The starting design was a helical minibinder of 63 residues, lying with its second and third helices across strands and loops of its target, the glutamine amidotransferase type-2 domain of glutamine--fructose-6-phosphate aminotransferase [isomerizing] from Nostoc sp. All structures and binding effects described here were predicted, and none was measured.

Target sequence: CGIVGYIGTQAATDILLAGLEKLEYRGYDSAGIATVWEGEINCVRAKGKLHNLRSKLELIETPAQIGIGHTRWATHGKPEEYNAHPHVDTAMPVAVQNGIIENYRELREELKAKGHVFRSETDTEVIPHLIAEILKNFSASSSSSDFLEAVSQAVNRLEGAFALAVVCADYPDELIVVRQQAPLVIGFGQGEFFCASDTPAIVAYTRAVLPLENGEIARLTPL

Starting binder sequence: GLLDEFRRLEAAVEAGDRSASTLLQQNDAIDRMEEELPEYAAEIEAGRKEWYAAIRRFIRELN

Modelled complex:
Amino acid sequence: CGIVGYIGTQAATDILLAGLEKLEYRGYDSAGIATVWEGEINCVRAKGKLHNLRSKLELIETPAQIGIGHTRWATHGKPEEYNAHPHVDTAMPVAVQNGIIENYRELREELKAKGHVFRSETDTEVIPHLIAEILKNFSASSSSSDFLEAVSQAVNRLEGAFALAVVCADYPDELIVVRQQAPLVIGFGQGEFFCASDTPAIVAYTRAVLPLENGEIARLTPL
Amino acid sequence: GLLDEFRRLEAAVEAGDRSASTLLQQNDAIDRMEEELPEYAAEIEAGRKEWYAAIRRFIRELN
Repeated sequence: CGIVGYIGTQAATDILLAGLEKLEYRGYDSAGIATVWEGEINCVRAKGKLHNLRSKLELIETPAQIGIGHTRWATHGKPEEYNAHPHVDTAMPVAVQNGIIENYRELREELKAKGHVFRSETDTEVIPHLIAEILKNFSASSSSSDFLEAVSQAVNRLEGAFALAVVCADYPDELIVVRQQAPLVIGFGQGEFFCASDTPAIVAYTRAVLPLENGEIARLTPL
Repeated sequence: GLLDEFRRLEAAVEAGDRSASTLLQQNDAIDRMEEELPEYAAEIEAGRKEWYAAIRRFIRELN
């Protein structure tokens, strides 16, 4: 599995796709990219090889300068589009995850009882739903720290080993990255940040790489 | 030379230069020191740790 993320001044889609291609060193069953533009999340997912995703993306041109992407490696079952990352919730956070959320069943049942509708079978889908639920407790007056705080509270409720990248249409200039045991690095550039589960995804764009430490959360913004 | 450039960039960051350009130049100088002057290993390691701290400070100040 592989994570890639971008926030900055360049168009995100090609950067994300190029990064996912560098992480494609074994077969995988699904891939997806989500971008944020004009208060909307645009999510494109495909089963099978990365060229299926590329073909779908060629039908859509977006100027978005922030996004995340993910590849899942092949499993014993048939690849299905609904199990591809990123996972989308109607409350607008979108997350990609490498790793395992051990308590996802408990969280899923709690969230269903609060009215959340799940569209996939993955443990990852609890993450955007949990963030959305936490954001409901914040005041109508949004602040830049609300998204970071909501992600932090969500992560404190997750049990397991994982790395995350999260975006949200209500916070269009923020990319939140998290490491809890699974690897994630930040790439640093002029007016831009990258994230990746492995450095090859971003080495073409920057050699200035900060490995996240276990337990670290960071809010990345353009400047 | 390279050693003088490396030390100048380190001093600038310690003095509070928070520009992305300086931080990128510092990273490049550290990488070149590792490749070209590995006998300065202790100073290179210290520089890398300082660079990580500077990047984290840069990220926090954007928040």

On the binder's second helix, A20, L23 and L24 gathered around target F188, while N27 met target A208. On the third, W51, Y52, I55, F58, I59 and L62 covered a largely hydrophobic surface that included target F188, F193 and L210, and R56 formed salt bridges with target E213 and E216. Throughout, residues numbered up to 63 are the binder's and higher numbers are the target's. Each mutant was made from, and compared with, the best design so far, called the template.

## Mutant 1

The first changes were N to L at position 27, which touched target A208, and L to Y at position 62, which touched F193 and L223. Predicted affinity decreased sharply. No reliable bound structure emerged, leaving the cause unclear.

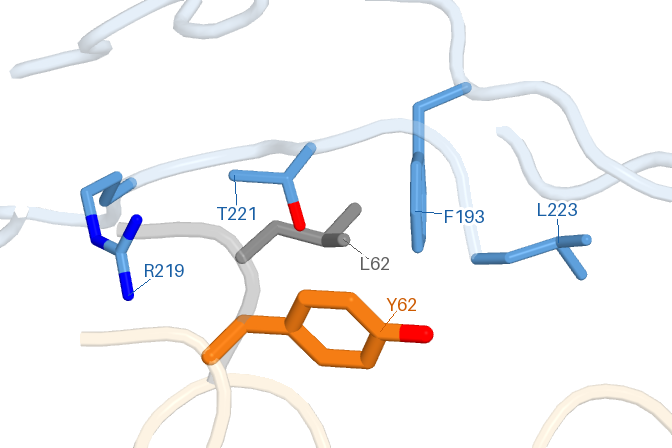
L to Y at position 62 near target F193, R219, T221 and L223, with the old binder overlaid on the new pose (old side chain gray, new orange, target blue). In every panel, a dashed line is a polar contact in that particular model; a bond that most other predictions lack is treated as absent in the text.

## Mutant 2

Y to F at position 52 was paired with F to L at position 58. The tyrosine had rested on target L210 and P211, the phenylalanine on F188, F193 and L223. Predicted affinity decreased. F52 kept both contacts, but L58 reached only F188 and L62 left F193, so thinner hydrophobic coverage may have been responsible.

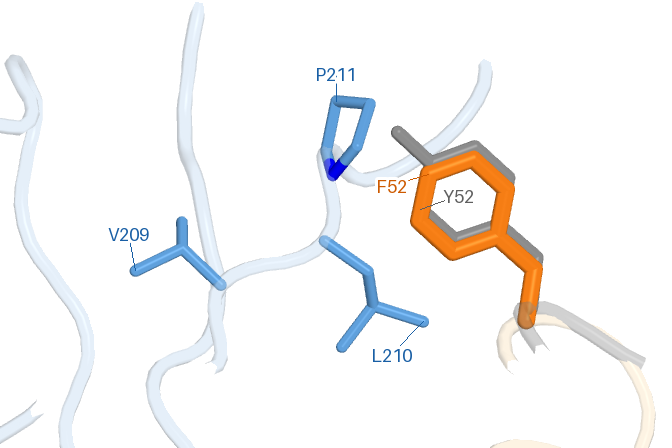
Y to F at position 52, beside target V209, L210 and P211.

## Mutant 3

This mutant changed S to D at position 21, which grazed target Q190, and Y to E at position 52, over L210 and P211. A large decrease in predicted affinity followed. E52 lost P211, and R56 lost its salt bridge to E213. Added negative charge may have suited this partly acidic site poorly, though neither change was tested alone.

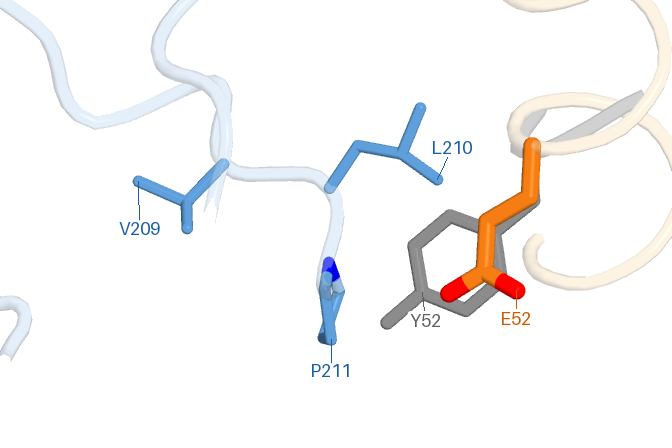
Y to E at position 52, beside target V209, L210 and P211.

## Mutant 4

Y to M at position 52 and F to D at position 58 replaced the rings lying on target L210 and P211 and on F188, F193 and L223, respectively. Predicted affinity decreased greatly, and the binder could not be placed with confidence. Burying a carboxylate among hydrophobic residues was one plausible cost.

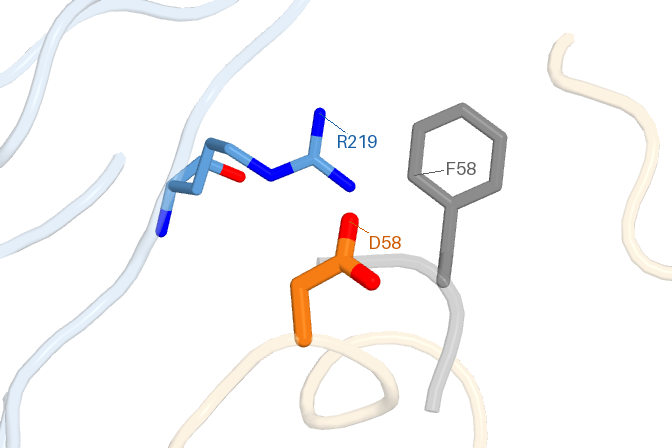
F to D at position 58 with target R219, the old binder overlaid on the new pose.

## Mutant 5

A to S at position 20, against target F188, came with N to D at position 27, against A208. Predicted affinity decreased steeply. The binder shifted, with S20 hydrogen bonding to the backbone of target G189, G191 and E192 while W51 lost A208 and V209. The new bonds apparently did not repay the lost packing.

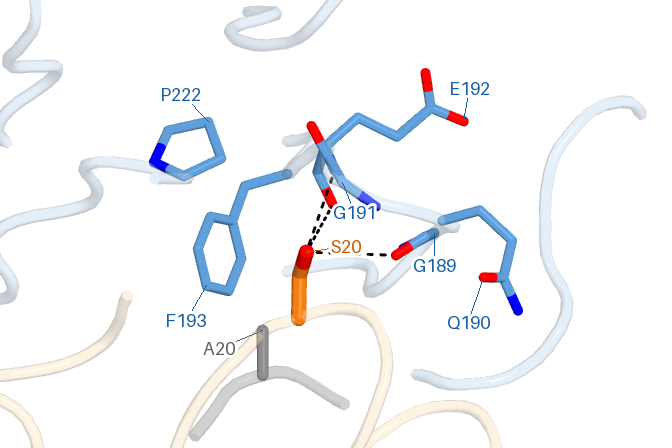
A to S at position 20 near target G189 through F193, the old binder overlaid on the new pose.

## Mutant 6

Next came A to D at position 20, on target F188, and L to R at position 62, on F193 and L223. Predicted affinity increased slightly, and this mutant became the template. D20 kept F188, added Q190 and hydrogen bonded to the G191 backbone. R62 kept L223, bonded to the backbone of P222 and L223, and reached R219 through its own backbone. Either polar side chain may have helped by satisfying exposed backbone groups in the target's loops.

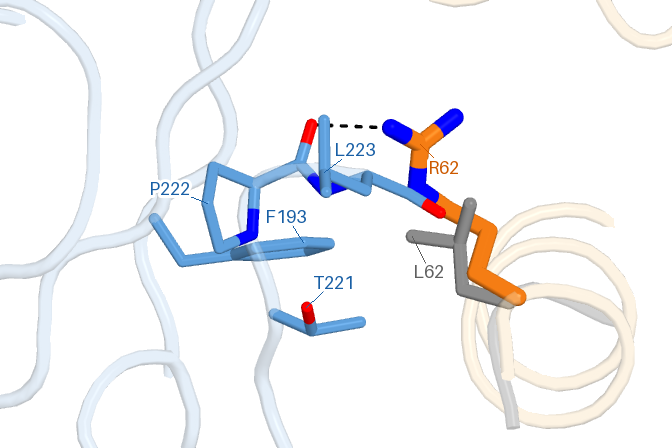
L to R at position 62, among target F193, T221, P222 and L223.

## Mutant 7

D to P at position 20 and R to P at position 62 removed the side chains bonded to target G191, P222 and L223. Predicted affinity was essentially unchanged, and the template stayed. P20 touched only F188, and P62 merely brushed T221 and L223. New contacts elsewhere, including W51 with target L210, may have compensated.

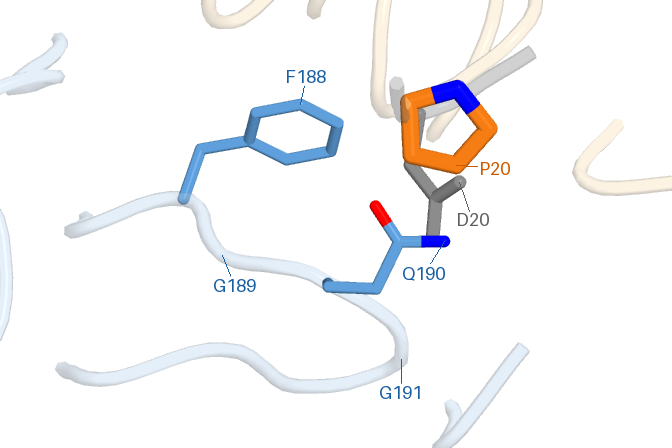
D to P at position 20, beside target F188 through G191.

## Mutant 8

D to S at position 20, which met target F188, Q190 and G191, accompanied E to S at position 50, which had no stable partner. Predicted affinity held about level, so neither change was kept. S20 retained only F188, suggesting that the bond to G191 was dispensable in this template.

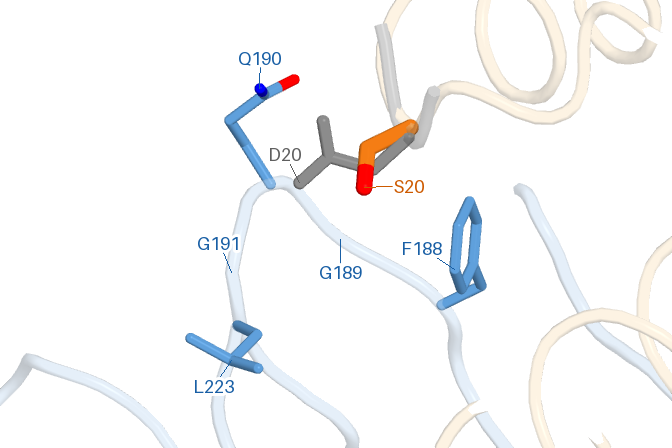
D to S at position 20, with target F188 through G191 and L223.

## Mutant 9

D to N at position 20 and L to F at position 24 altered two residues touching target F188 and Q190. The result was a large decrease in predicted affinity, with no dependable model of the complex. The larger ring may have crowded the target loop.

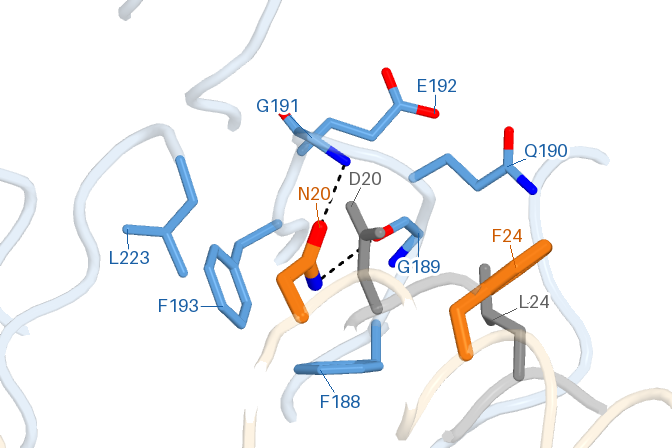
D to N at position 20 and L to F at position 24, near target F188 through F193.

## Mutant 10

The changes were D to L at position 31, which only skimmed target R207, and E to S at position 61, which made no lasting contact. Predicted affinity increased, and both entered the template. L31 lay against R207 and N27 bonded to that residue's backbone, while S61 stayed free. Leucine probably suited the arginine's aliphatic stem, although its contribution was not isolated.

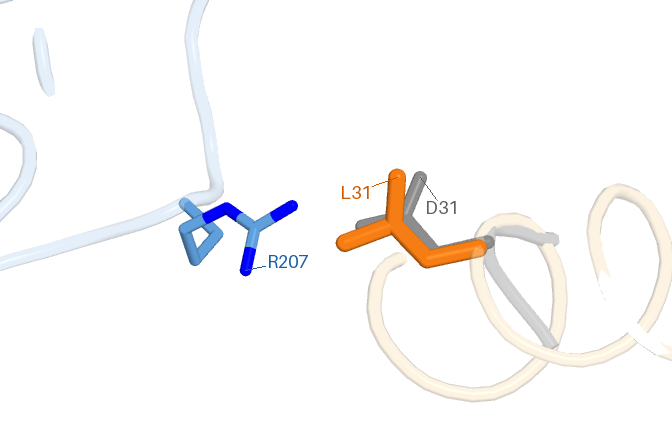
D to L at position 31, beside target R207.

## Mutant 11

I to D at position 59, on target F193 and L220, was combined with R to F at position 62, which bonded to R219 and L223. Predicted affinity decreased markedly, and no trustworthy pose was found. A charge in place of the isoleucine's hydrophobic contact was a likely liability.

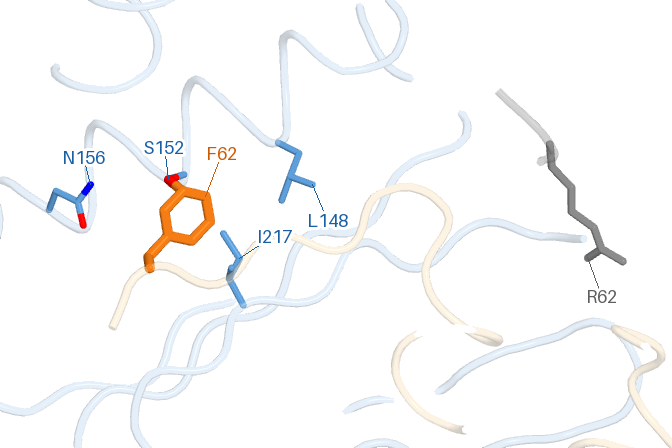
R to F at position 62 near target L148, S152, N156 and I217, the old binder overlaid on the new pose.

## Mutant 12

Y to E at position 52, over target L210 and P211, joined I to M at position 55, over F188 and L210. Predicted affinity barely moved, and the template was retained. E52 kept only L210 and M55 only F188. Glutamate was thus tolerated here, so the loss in mutant 3 probably depended on D21 or on the surrounding sequence.

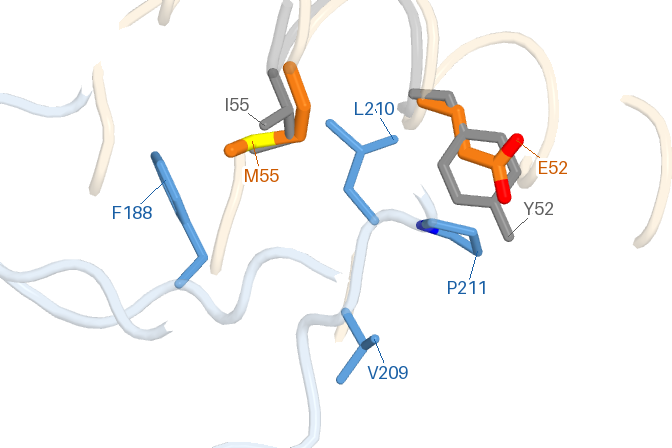
Y to E at position 52 and I to M at position 55, with target F188, V209, L210 and P211.

## Mutant 13

This mutant carried L to V at position 23, against target F188, and N to E at position 63, in faint contact with L148 and R219. Predicted affinity decreased sharply. Without a credible bound structure, contacts could not explain why.

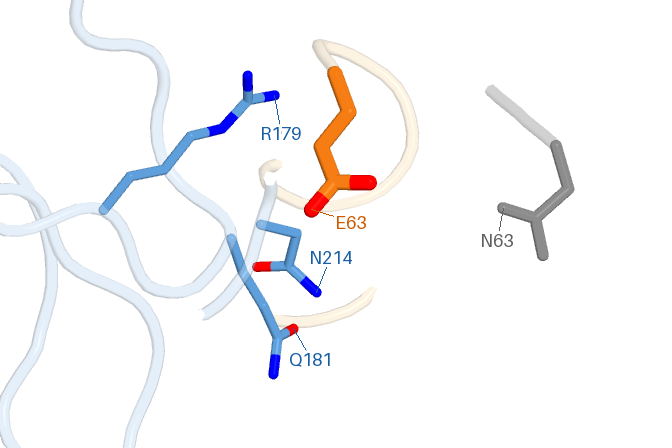
N to E at position 63 near target R179, Q181 and N214, the old binder overlaid on the new pose.

## Mutant 14

L to N at position 24, on target F188, G189 and Q190, came with L to W at position 31, on R207. There was a steep decrease in predicted affinity, and the binder's placement became uncertain. Together with mutant 9, this hinted that position 24 favored leucine, though the bulky tryptophan may also have interfered.

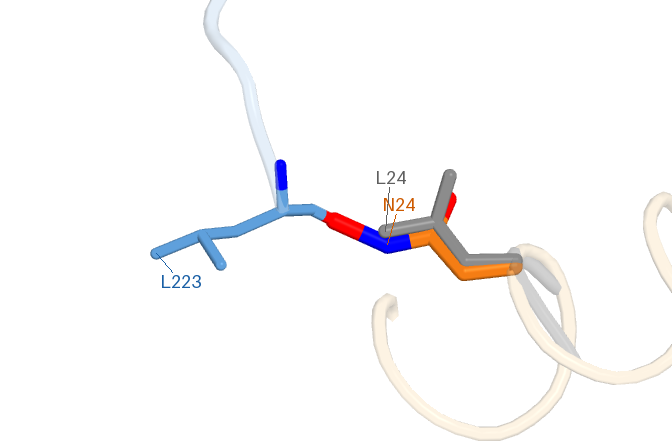
L to N at position 24 with target L223, the old binder overlaid on the new pose.

## Mutant 15

I to M at position 55, on target F188 and L210, was paired with F to V at position 58, on F188 and F193. Predicted affinity increased, making this the template. M55 touched only F188 and V58 had no persistent partner, while W51 gained L210 and R62 gained T221. The local losses did not explain the gain, but the helix may have settled more favorably.

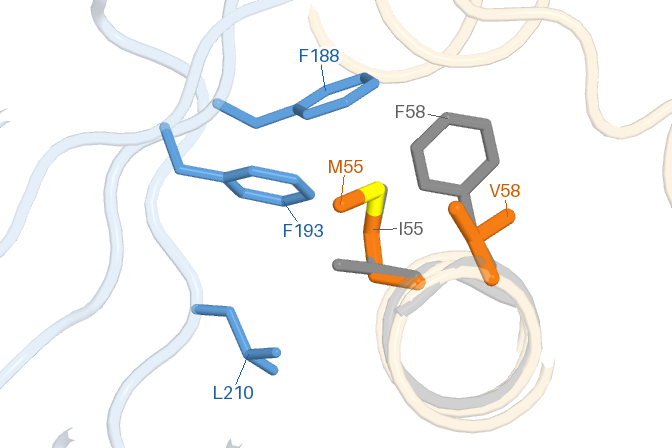
I to M at position 55 and F to V at position 58, with target F188, F193 and L210.

## Mutant 16

M to L at position 55, on target F188, accompanied R to P at position 62, which engaged R219, T221 and L223. Predicted affinity decreased. L55 touched F188 and L210, P62 moved to L148 and I217, and binder R60 lost a salt bridge to E216. The lost polar contacts may have outweighed the new packing.

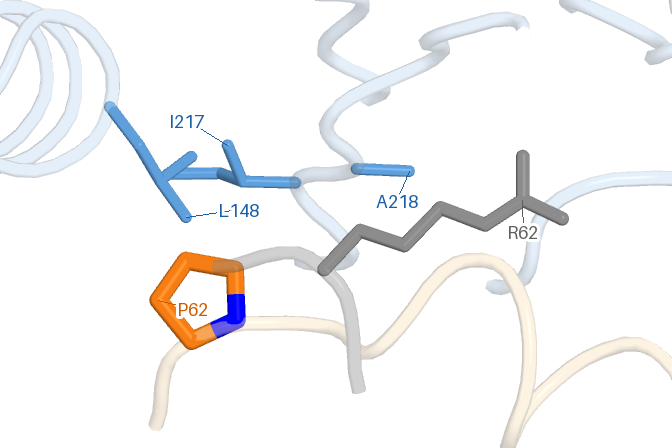
R to P at position 62 near target L148, I217 and A218, the old binder overlaid on the new pose.

## Mutant 17

N to W at position 27, on target A208, was combined with W to V at position 51, which spanned A208, V209 and L210. Predicted affinity decreased greatly. W27 covered R207 through V209, but V51 lost steady contact and D20 left F188. The new tryptophan seemingly could not substitute for the old one.

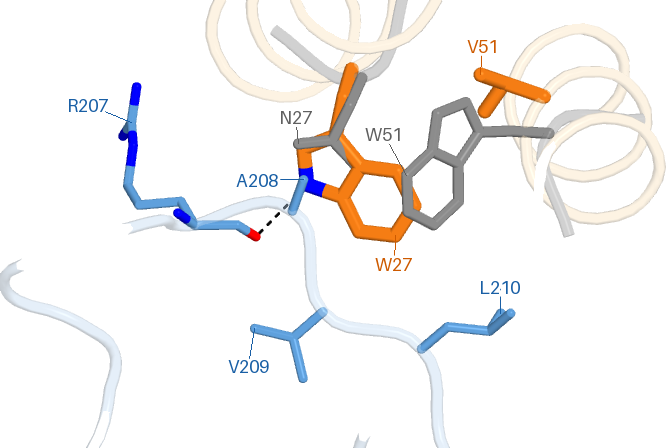
N to W at position 27 and W to V at position 51, along target R207 through L210.

## Mutant 18

Q to F at position 26, which had no regular target partner, came with Y to Q at position 52, over L210 and P211. Predicted affinity stayed much the same, and neither change was adopted. F26 remained unengaged and Q52 kept L210, again suggesting that position 52 could do without a ring.

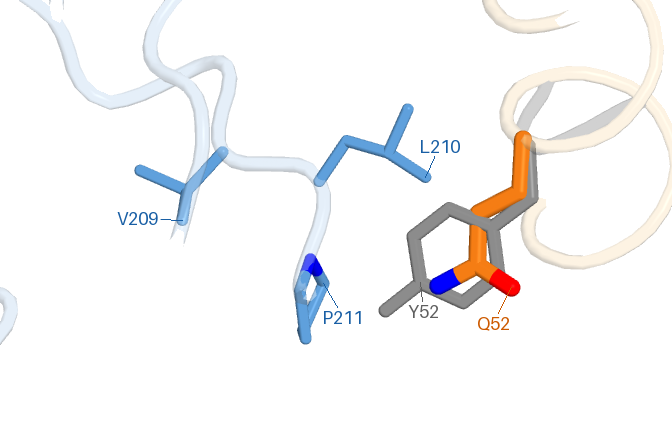
Y to Q at position 52, beside target V209, L210 and P211.

## Mutant 19

D to P at position 20 and R to P at position 62 were repeated on the current template, where D20 met target F188, Q190 and G191, and R62 met R219, T221 and L223. Predicted affinity decreased sharply. P20 kept only F188, and P62 only a backbone bond to R219. Since this pair was neutral in mutant 7, the loop contacts may have mattered more once F58 was gone.

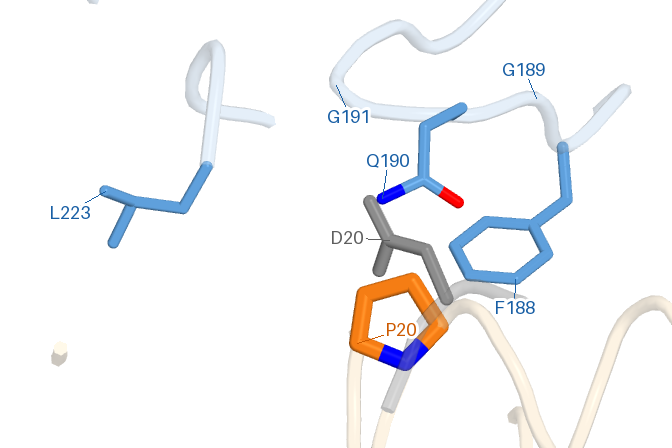
D to P at position 20, with target F188 through G191 and L223.

## The best design and its interface

Mutant 15 was the best overall, with predicted affinity far above that of the start and a confidently modelled interface. It carried A to D at position 20, D to L at position 31, I to M at position 55, F to V at position 58, E to S at position 61 and L to R at position 62.

Final binder sequence: GLLDEFRRLEAAVEAGDRSDSTLLQQNDAILRMEEELPEYAAEIEAGRKEWYAAMRRVIRSRN

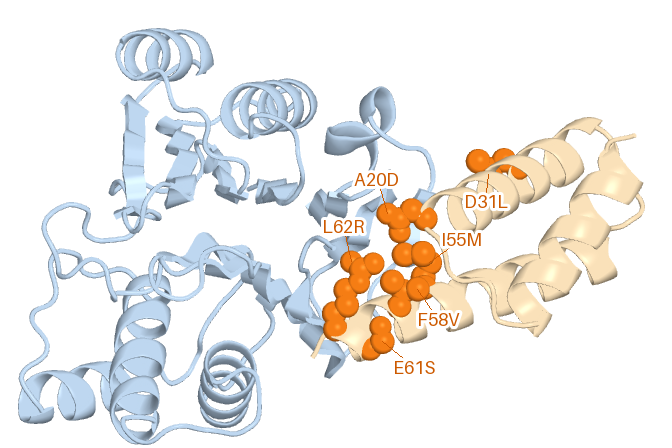
The final complex, with the target pale blue, the binder pale orange and side chains that differ from the start as orange spheres.

The predictions favored a hydrophobic center, with binder L24 and M55 on target F188, I59 on F193 and L220, and the large ring of W51 across A208 through L210. Beside it, they favored leucine at position 31 against target R207, with N27 retained on A208. The preferred rim was polar: binder D20 and R62 bonded to loop backbones, while R56 and R60 paired with target E216. Position 52 accepted polar side chains in some settings, and valine at position 58 was favored alongside M55.

Because changes came in pairs, the warnings are tentative. The predictions argued against aspartate at positions 58 and 59, shrinking L23 or W51, and replacing L24 or N27. They also disfavored prolines at positions 20 and 62 in the best design, even though an earlier template had tolerated them.